# Swapping residues in a nanobody against HypA

The target is the hydrogenase maturation factor HypA from Clostridia.

Target sequence: MHELALAQQLLQVVEQTARANRLKNVVEIKIVVGEMMAVVPEALEFSFQVISQNTVAQGAKLVIEEQQALNACPQCQETYPWLEYGYRCPSCSHLGGKIIQGRDFYIDYIEGDEASSDKS

Starting nanobody, numbered sequentially along the chain: QVQLQESGGGLVQAGGSLRLSCAASGRLSDGDIVGWFRQAPGKEREFVAAIFLPDDKTYDADSVKGRFAISRDNAKNTVYLQMNSLKPEDTAVYYCAALSYDLIGGYYYSTLYWGQGTQVTVSS

A model of the two together, with the target as the first chain:
Amino acid sequence: MHELALAQQLLQVVEQTARANRLKNVVEIKIVVGEMMAVVPEALEFSFQVISQNTVAQGAKLVIEEQQALNACPQCQETYPWLEYGYRCPSCSHLGGKIIQGRDFYIDYIEGDEASSDKS
Amino acid sequence: QVQLQESGGGLVQAGGSLRLSCAASGRLSDGDIVGWFRQAPGKEREFVAAIFLPDDKTYDADSVKGRFAISRDNAKNTVYLQMNSLKPEDTAVYYCAALSYDLIGGYYYSTLYWGQGTQVTVSS
Repeated sequence: MHELALAQQLLQVVEQTARANRLKNVVEIKIVVGEMMAVVPEALEFSFQVISQNTVAQGAKLVIEEQQALNACPQCQETYPWLEYGYRCPSCSHLGGKIIQGRDFYIDYIEGDEASSDKS
Repeated sequence: QVQLQESGGGLVQAGGSLRLSCAASGRLSDGDIVGWFRQAPGKEREFVAAIFLPDDKTYDADSVKGRFAISRDNAKNTVYLQMNSLKPEDTAVYYCAALSYDLIGGYYYSTLYWGQGTQVTVSS
């Protein structure tokens, strides 16, 4: 249910953004998903396509960019892949580190068609 | 693991009806989503309808709203697509898909399964 919950949150933000920008429909949504989110892209796309029916985002193309999770060693300043090394620096063996990317889920952009002009 | 088998496709006159079936050989569990997609020659695959388990909430594409209805039979582990008022534009290969969740090592994983498709041809 992880991907469905994310799709629901995404749809809520997309609808709010579309309303704020007076979009009559949404054509494309670009998102960035950090590797640590453990999202199956096909599952997220499928879930979003289903729940977005009969909304402003119906039929929108979901473009997913997967972002590698990187750790930074506080001792030697080396950045390294979290997936391969976890929290142990491959250069100096220091345990610990700070995740500098790959933990986030966010919208990069939303594209759509503008609604008709204001009533006067 | 889930295996999906579509049936019920065929040739039908415009204005006619067909009922597609998607039989699951594995478990369909609470929280699963089962849907129908279609692909006409030279076109991209498009969404048709989906049903959420267990509450049977349904979603339909605008192009089929009011004409197609998705449903299921819990006893047979089968999902149906009732297609009424068929048009030549509905001619396509219809695919069943299921988004299912598996528990592996205490973690849930999502898997998207596809059937092999069934041909629907609507003659004018």

All structures and binding effects here are computed estimates, untested by experiment.

## Step 1: G31W+A50M

Binder G31 in CDR1 grazes target M1, and A50 in CDR2 rests against target V50. Predicted affinity for the G31W+A50M variant goes down, so the starting design stays. The variant cannot be placed reliably on the target. Two much larger side chains may crowd the interface, but their effects cannot be separated.

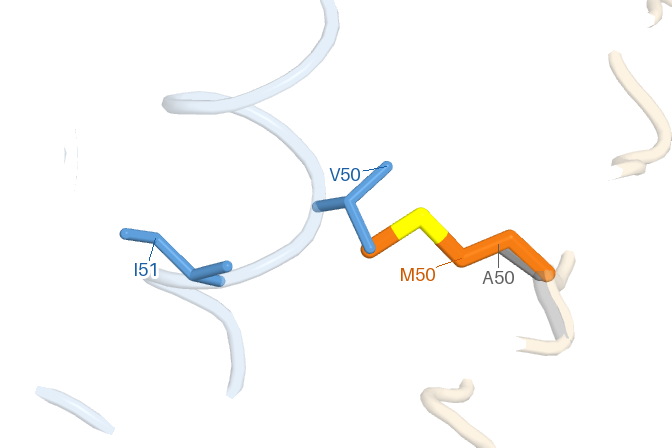
A50M overlaid on the earlier pose near target V50 and I51, with the old side chain gray, the new one orange and target residues blue. In every panel, a dashed line is a polar contact in that particular model; the text counts only contacts that most of the models share.

## Step 2: F52D+L99Y

Binder F52 in CDR2 touches target L4, V50 and I51, while L99 in CDR3 sits against target A43 and F46. This binder is predicted to bind more weakly than the best design so far and is set aside. Its binding orientation is uncertain. A charge facing nonpolar residues, a bulky ring against the target helix, or both could be responsible.

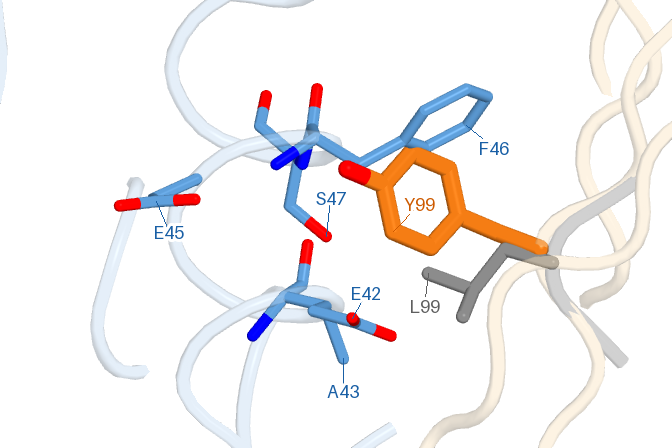
L99Y overlaid on the earlier pose near target E42, A43 and F46.

## Step 3: S110P

Binder S110 in CDR3 hydrogen-bonds to target E3. The predicted effect of S110P is favorable for binding, and the swap is carried forward.

Proline gives up that bond and nestles against target V40 and A43. Binder Y101 now bonds to target E3 and binder Y109 reaches target V40, while binder F47 and Y59 lose touch with target Q49 and Q53, respectively. The nonpolar ring probably suits this small hydrophobic patch and may also steady the loop.

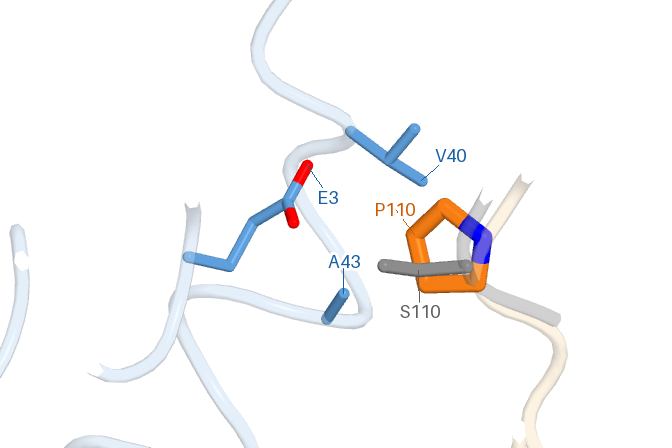
S110P with target E3, V40 and A43.

## Step 4: L99P

Binder L99 lies against the target helix at A43 and F46. The expected effect of L99P on affinity is strongly detrimental, so leucine stays. No dependable complex emerges. Proline has less reach than leucine and restricts the backbone, so it may both uncover the helix and distort CDR3.

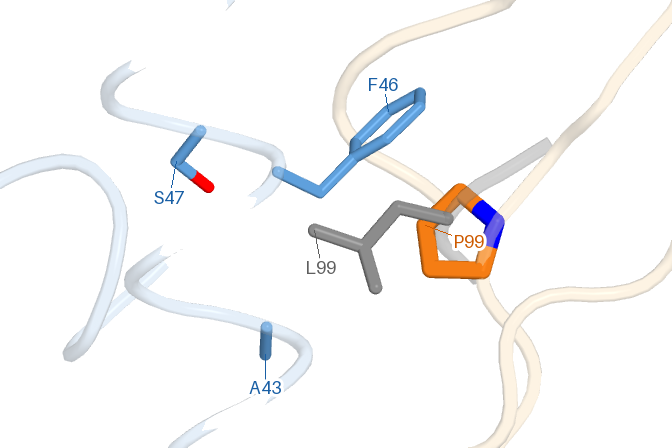
L99P overlaid on the earlier pose near target A43, F46 and S47.

## Step 5: L103I

Binder L103 in CDR3 has no consistent contact with the target. Predicted affinity for the L103I variant stays about the same, and the swap is not kept. Isoleucine finds no regular partner either, as fits an exchange of similar side chains outside the contact surface.

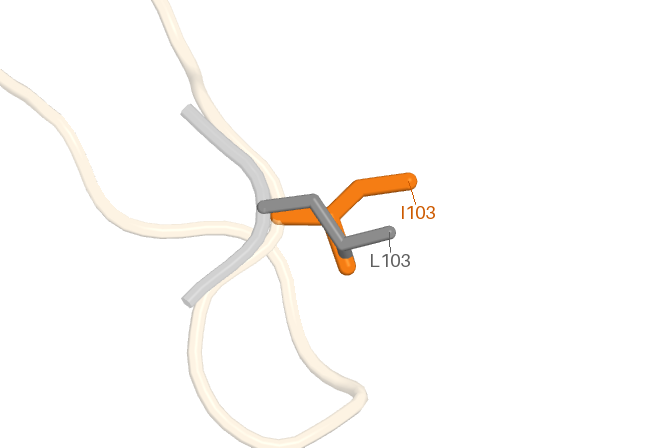
L103I, with no target residue near enough to draw.

## Step 6: I33V

Binder I33 in CDR1 spans target F46, S47 and V50. With I33V, the binder is predicted to bind more weakly than the best design so far, so isoleucine stays.

Valine reaches only target F46. Binder Y101 gains a hydrogen bond to the backbone of target E3, which binder P110 now also touches, but these apparently do not compensate. Isoleucine's extra carbon seems to matter for covering the helix.

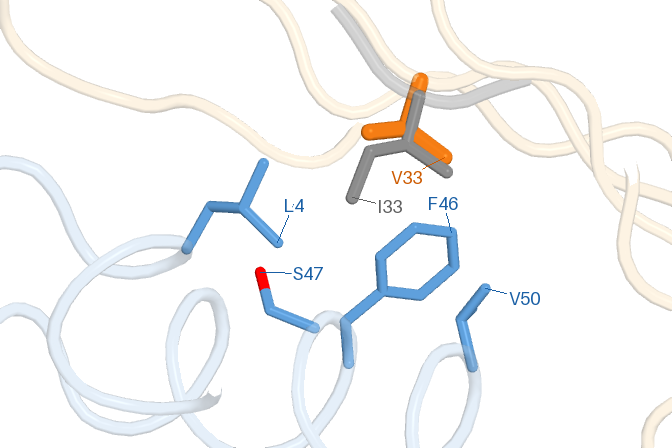
I33V with target L4, F46, S47 and V50.

## Step 7: F52I+L103I+T111S

In the best design so far, binder F52 touches target M1 and L4, while binder L103 and T111 in CDR3 make no lasting target contact. The computed effect is favorable for binding, and all three swaps are carried forward.

Binder I52 touches only target L4, and the other two positions remain unengaged. Binder Y59 regains target Q53, and binder Y101 bonds to the backbone of target E3. A smaller residue at 52 may let the loops settle, but no single swap can be credited.

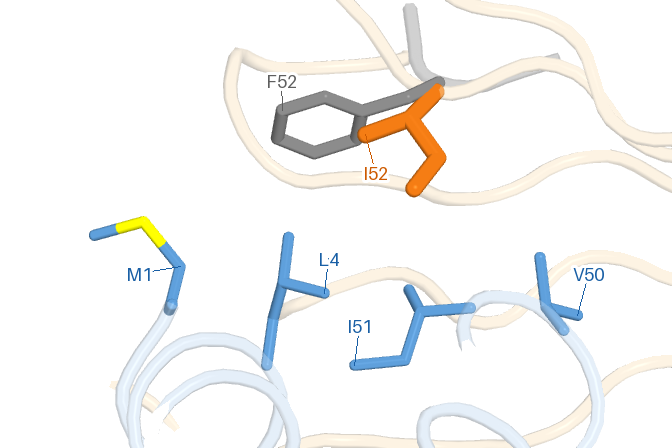
F52I with target M1, L4, V50 and I51.

## Step 8: I52L+P54D

Binder I52 leans on target L4, and its CDR2 neighbor P54 has no regular target partner. Little effect on affinity is expected from I52L+P54D, and neither swap is kept.

Leucine only brushes target L4 and V50, aspartate finds no partner, and binder Y101 loses its bond to the backbone of target E3. The contacts do not explain why these losses cost so little.

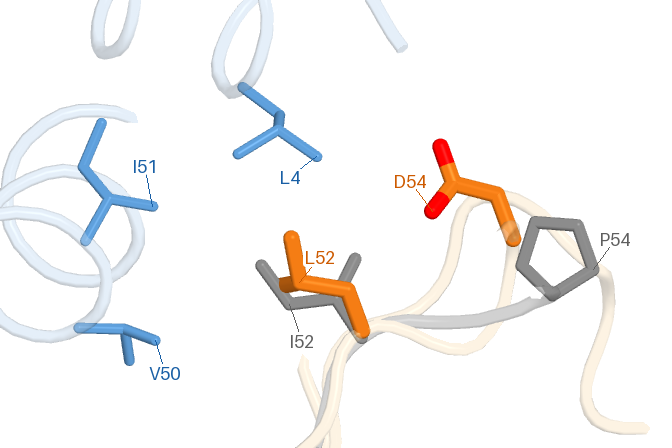
I52L+P54D with target L4, V50 and I51.

## Step 9: I52T

Binder I52 again starts against target L4. Predicted affinity for the I52T variant is essentially unchanged, so isoleucine stays.

Threonine keeps the contact with target L4, binder I33 joins it there, and binder Y101 shifts its packing from target M1 to H2. Threonine branches close to the backbone like isoleucine, which suggests that a compact shape is enough here even with a hydroxyl.

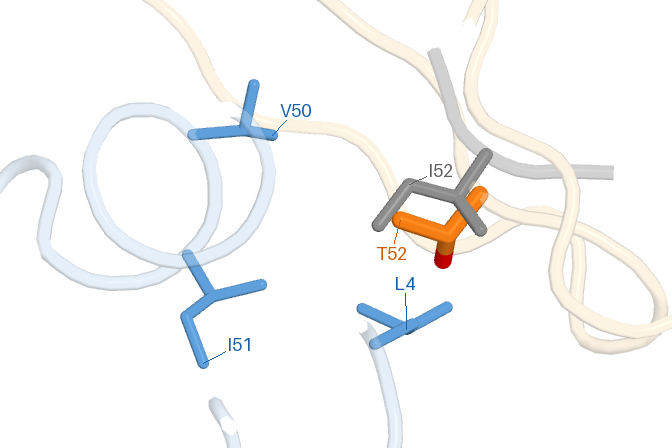
I52T with target L4, V50 and I51.

## Step 10: Y59M+L99Y+L112M

Binder Y59 in CDR2 covers target V50, I51 and Q53. In CDR3, L99 meets target A43 and F46, and binder L112 meets target E42 and F46. This variant is predicted to bind far more weakly than the best design so far and is dropped.

There is no trustworthy arrangement from which to read contacts. Tyrosine at 99 is a suspect because it also appears in step 2, though neither step isolates it.

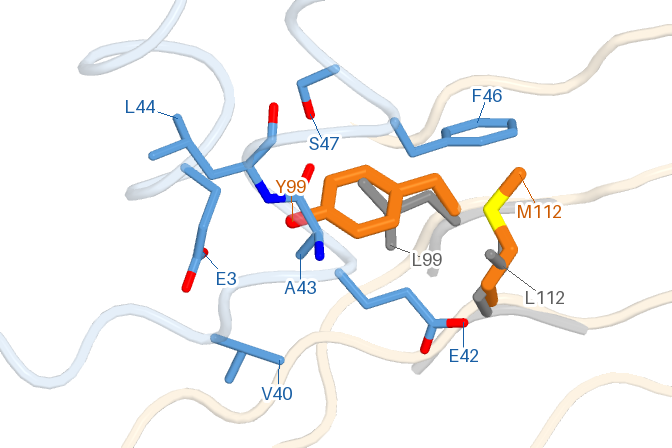
L99Y+L112M overlaid on the earlier pose near target E42, A43 and F46.

## Step 11: L112A

Binder L112 lies across target E42 and F46. The modeled effect of L112A is unfavorable for binding, and leucine stays. Alanine loses target F46 and only skims E42. A lone methyl group is probably too short to supply leucine's nonpolar contact with the aromatic ring.

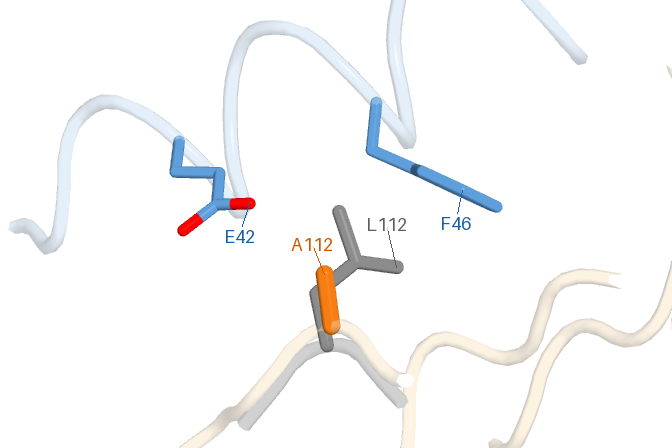
L112A with target E42 and F46.

## Step 12: L112T

The same binder leucine, against target E42 and F46, now becomes threonine. The predicted effect on affinity is detrimental, so the swap is dropped. Threonine holds target F46 but loses E42. Together with alanine, it suggests that this position needs enough length to span both.

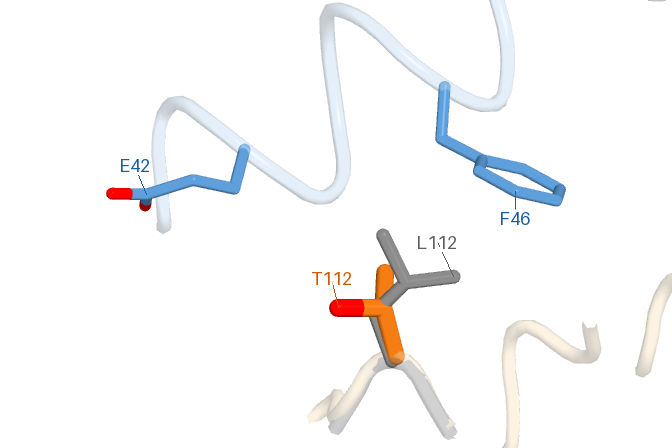
L112T with target E42 and F46.

## Step 13: Y59E+L99D+L112F

Binder Y59 contacts target V50, I51 and Q53. Binder L99 and L112 share target F46 and also touch target A43 and E42, respectively. Predicted affinity for this variant goes down sharply, and none of the swaps is kept.

The modeled complex is too uncertain to interpret. Two new carboxylates would face a largely nonpolar surface, where shedding their water is likely costly, and the ring at 112 may add crowding.

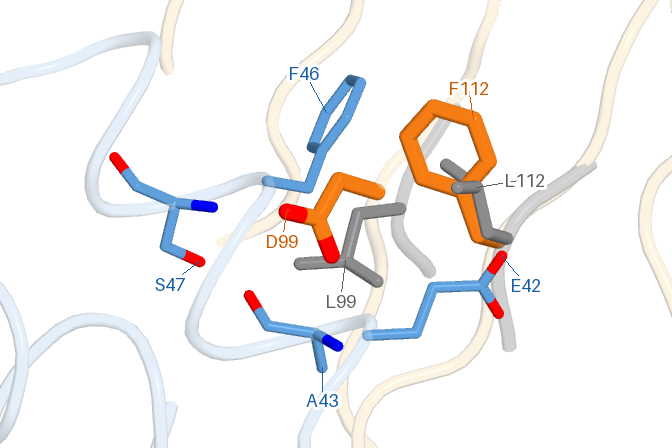
L99D+L112F overlaid on the earlier pose near target E42, A43, F46 and S47.

## Step 14: Y59F

Binder Y59 rests on target V50, I51 and Q53. With Y59F, the binder is expected to bind about as strongly as the best design so far, and tyrosine stays. Phenylalanine keeps the same partners, so the ring probably does the work and the hydroxyl adds little.

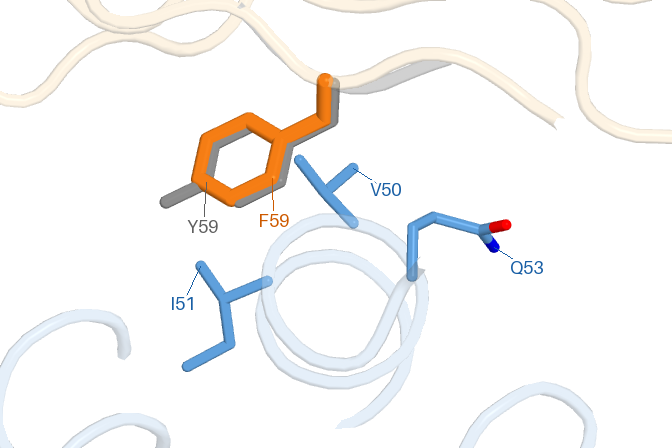
Y59F with target V50, I51 and Q53.

## Step 15: L99F

Binder L99 sits against target A43 and F46. The predicted effect of L99F is strongly unfavorable for binding, so leucine stays.

Phenylalanine touches the same residues, so the contacts alone do not explain the drop. A broad, rigid ring may fit poorly where branched leucine fits well. Alongside L99P, this suggests that shape matters here beyond simply being nonpolar.

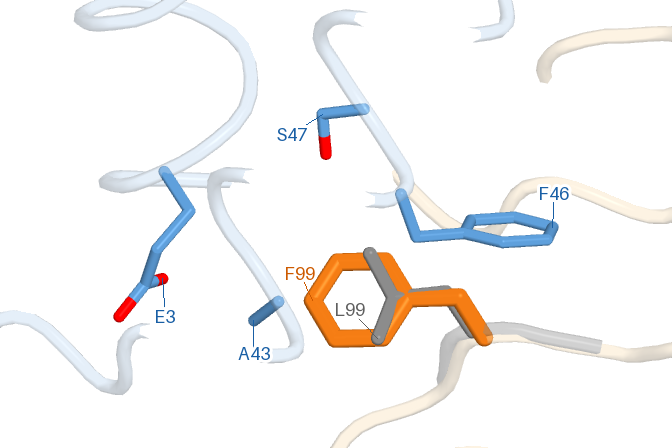
L99F with target E3, A43, F46 and S47.

## Step 16: G31D+Y107I

Binder G31 makes only glancing contact with target M1 and L4, and Y107 in CDR3 has no persistent target partner. The predicted effect on affinity is beneficial, and both swaps are carried forward.

Aspartate hydrogen-bonds to target H2 and lies against H2 and L4, while binder I107 stays unengaged. Binder Y101 trades a bond to target E3 for one to the backbone of target L4, and binder P110 adds contact with target E3. A better hold on the target's N-terminus is a plausible cause, although G31D is never tested alone.

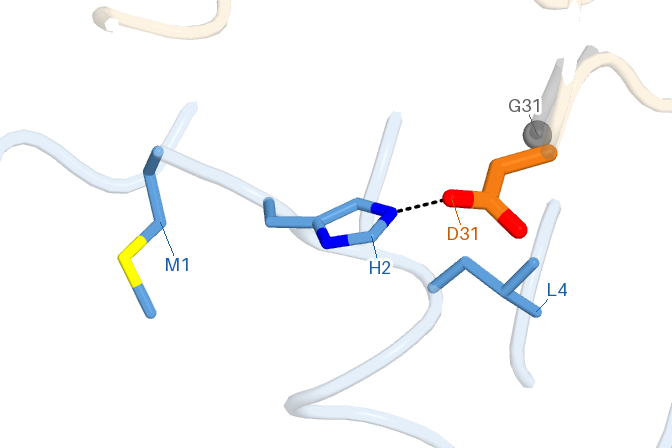
G31D with target M1, H2 and L4.

## Step 17: S29G+I52L+D102E

Binder I52 touches target L4, while S29 in CDR1 and D102 in CDR3 have no stable target contacts. Predicted affinity for this variant goes down, and all three swaps are dropped.

Leucine again only brushes target L4 and V50, and the other two positions stay unengaged. Binder Y101 regains a bond to target E3 but loses the one to the backbone of target L4. Binder D31 slips off target L4, and framework D62 loses its bond to target Q58. These scattered losses may explain the decline, but they cannot be assigned to one swap.

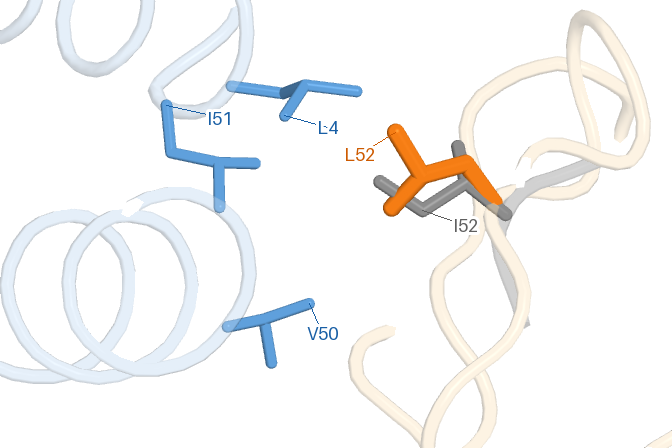
I52L with target L4, V50 and I51.

## Step 18: P110D

Binder P110 is tucked against target E3, V40 and A43. With P110D, the binder is predicted to bind far more weakly than the best design so far, so proline stays.

Aspartate touches target M1 and E3 and bonds to the E3 backbone, but it leaves target V40 and A43 and brings its negative charge close to that of E3. Binder D62 loses a bond to target N54, and binder Y101 loses its bond to the backbone of target L4. Repulsion and lost nonpolar packing probably outweigh the new hydrogen bond.

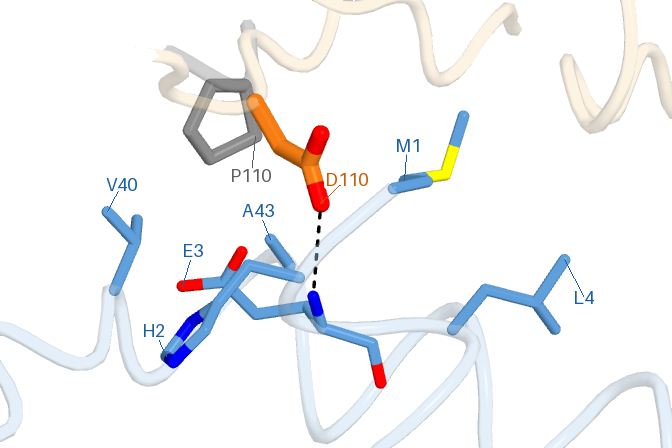
P110D with target M1, E3, V40 and A43.

## The resulting design

The overall best design comes from step 16 and carries G31D+F52I+L103I+Y107I+S110P+T111S. It is predicted to bind far better than the starting nanobody, and its interface is modeled with confidence.

Final sequence: QVQLQESGGGLVQAGGSLRLSCAASGRLSDDDIVGWFRQAPGKEREFVAAIILPDDKTYDADSVKGRFAISRDNAKNTVYLQMNSLKPEDTAVYYCAALSYDIIGGIYYPSLYWGQGTQVTVSS

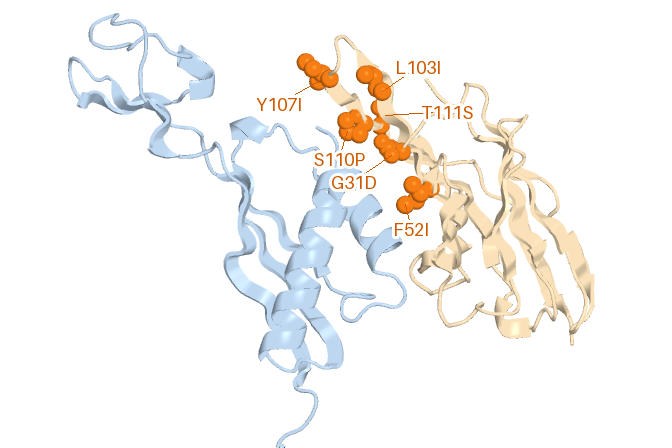
The whole final complex, with the target pale blue, the binder pale orange and the side chains that differ from the start as orange spheres.

## What this target wants from a binder

The predictions favor a closely fitted nonpolar surface along the target helix bearing A43, F46, V50 and I51. Binder position 99 appears especially demanding and favors leucine. Isoleucine at 33 and leucine at 112 provide reach that shorter side chains lack, and either tyrosine or phenylalanine serves at 59. Binder F37, A50 and A97 complete this surface, and framework D62 and K65 hydrogen-bond to the target loop at N54, though none of these is varied alone.

Toward the target's N-terminus, the predictions favor proline at binder 110, bridging target E3, V40 and A43, and a compact isoleucine or threonine at binder 52 against target L4. The best design also has aspartate at binder 31 bonding to target H2, with binder Y101 and Y108 bonding to the nearby target backbone.

The predictions argue against proline or an aromatic ring at binder 99, shorter side chains at 33 or 112, and a negative charge at 110 beside target E3. Combinations that place acidic residues against the nonpolar face of the target helix also fare poorly. Aspartate looks best suited to a site such as binder 31, where it finds a hydrogen-bond partner without displacing a nonpolar side chain.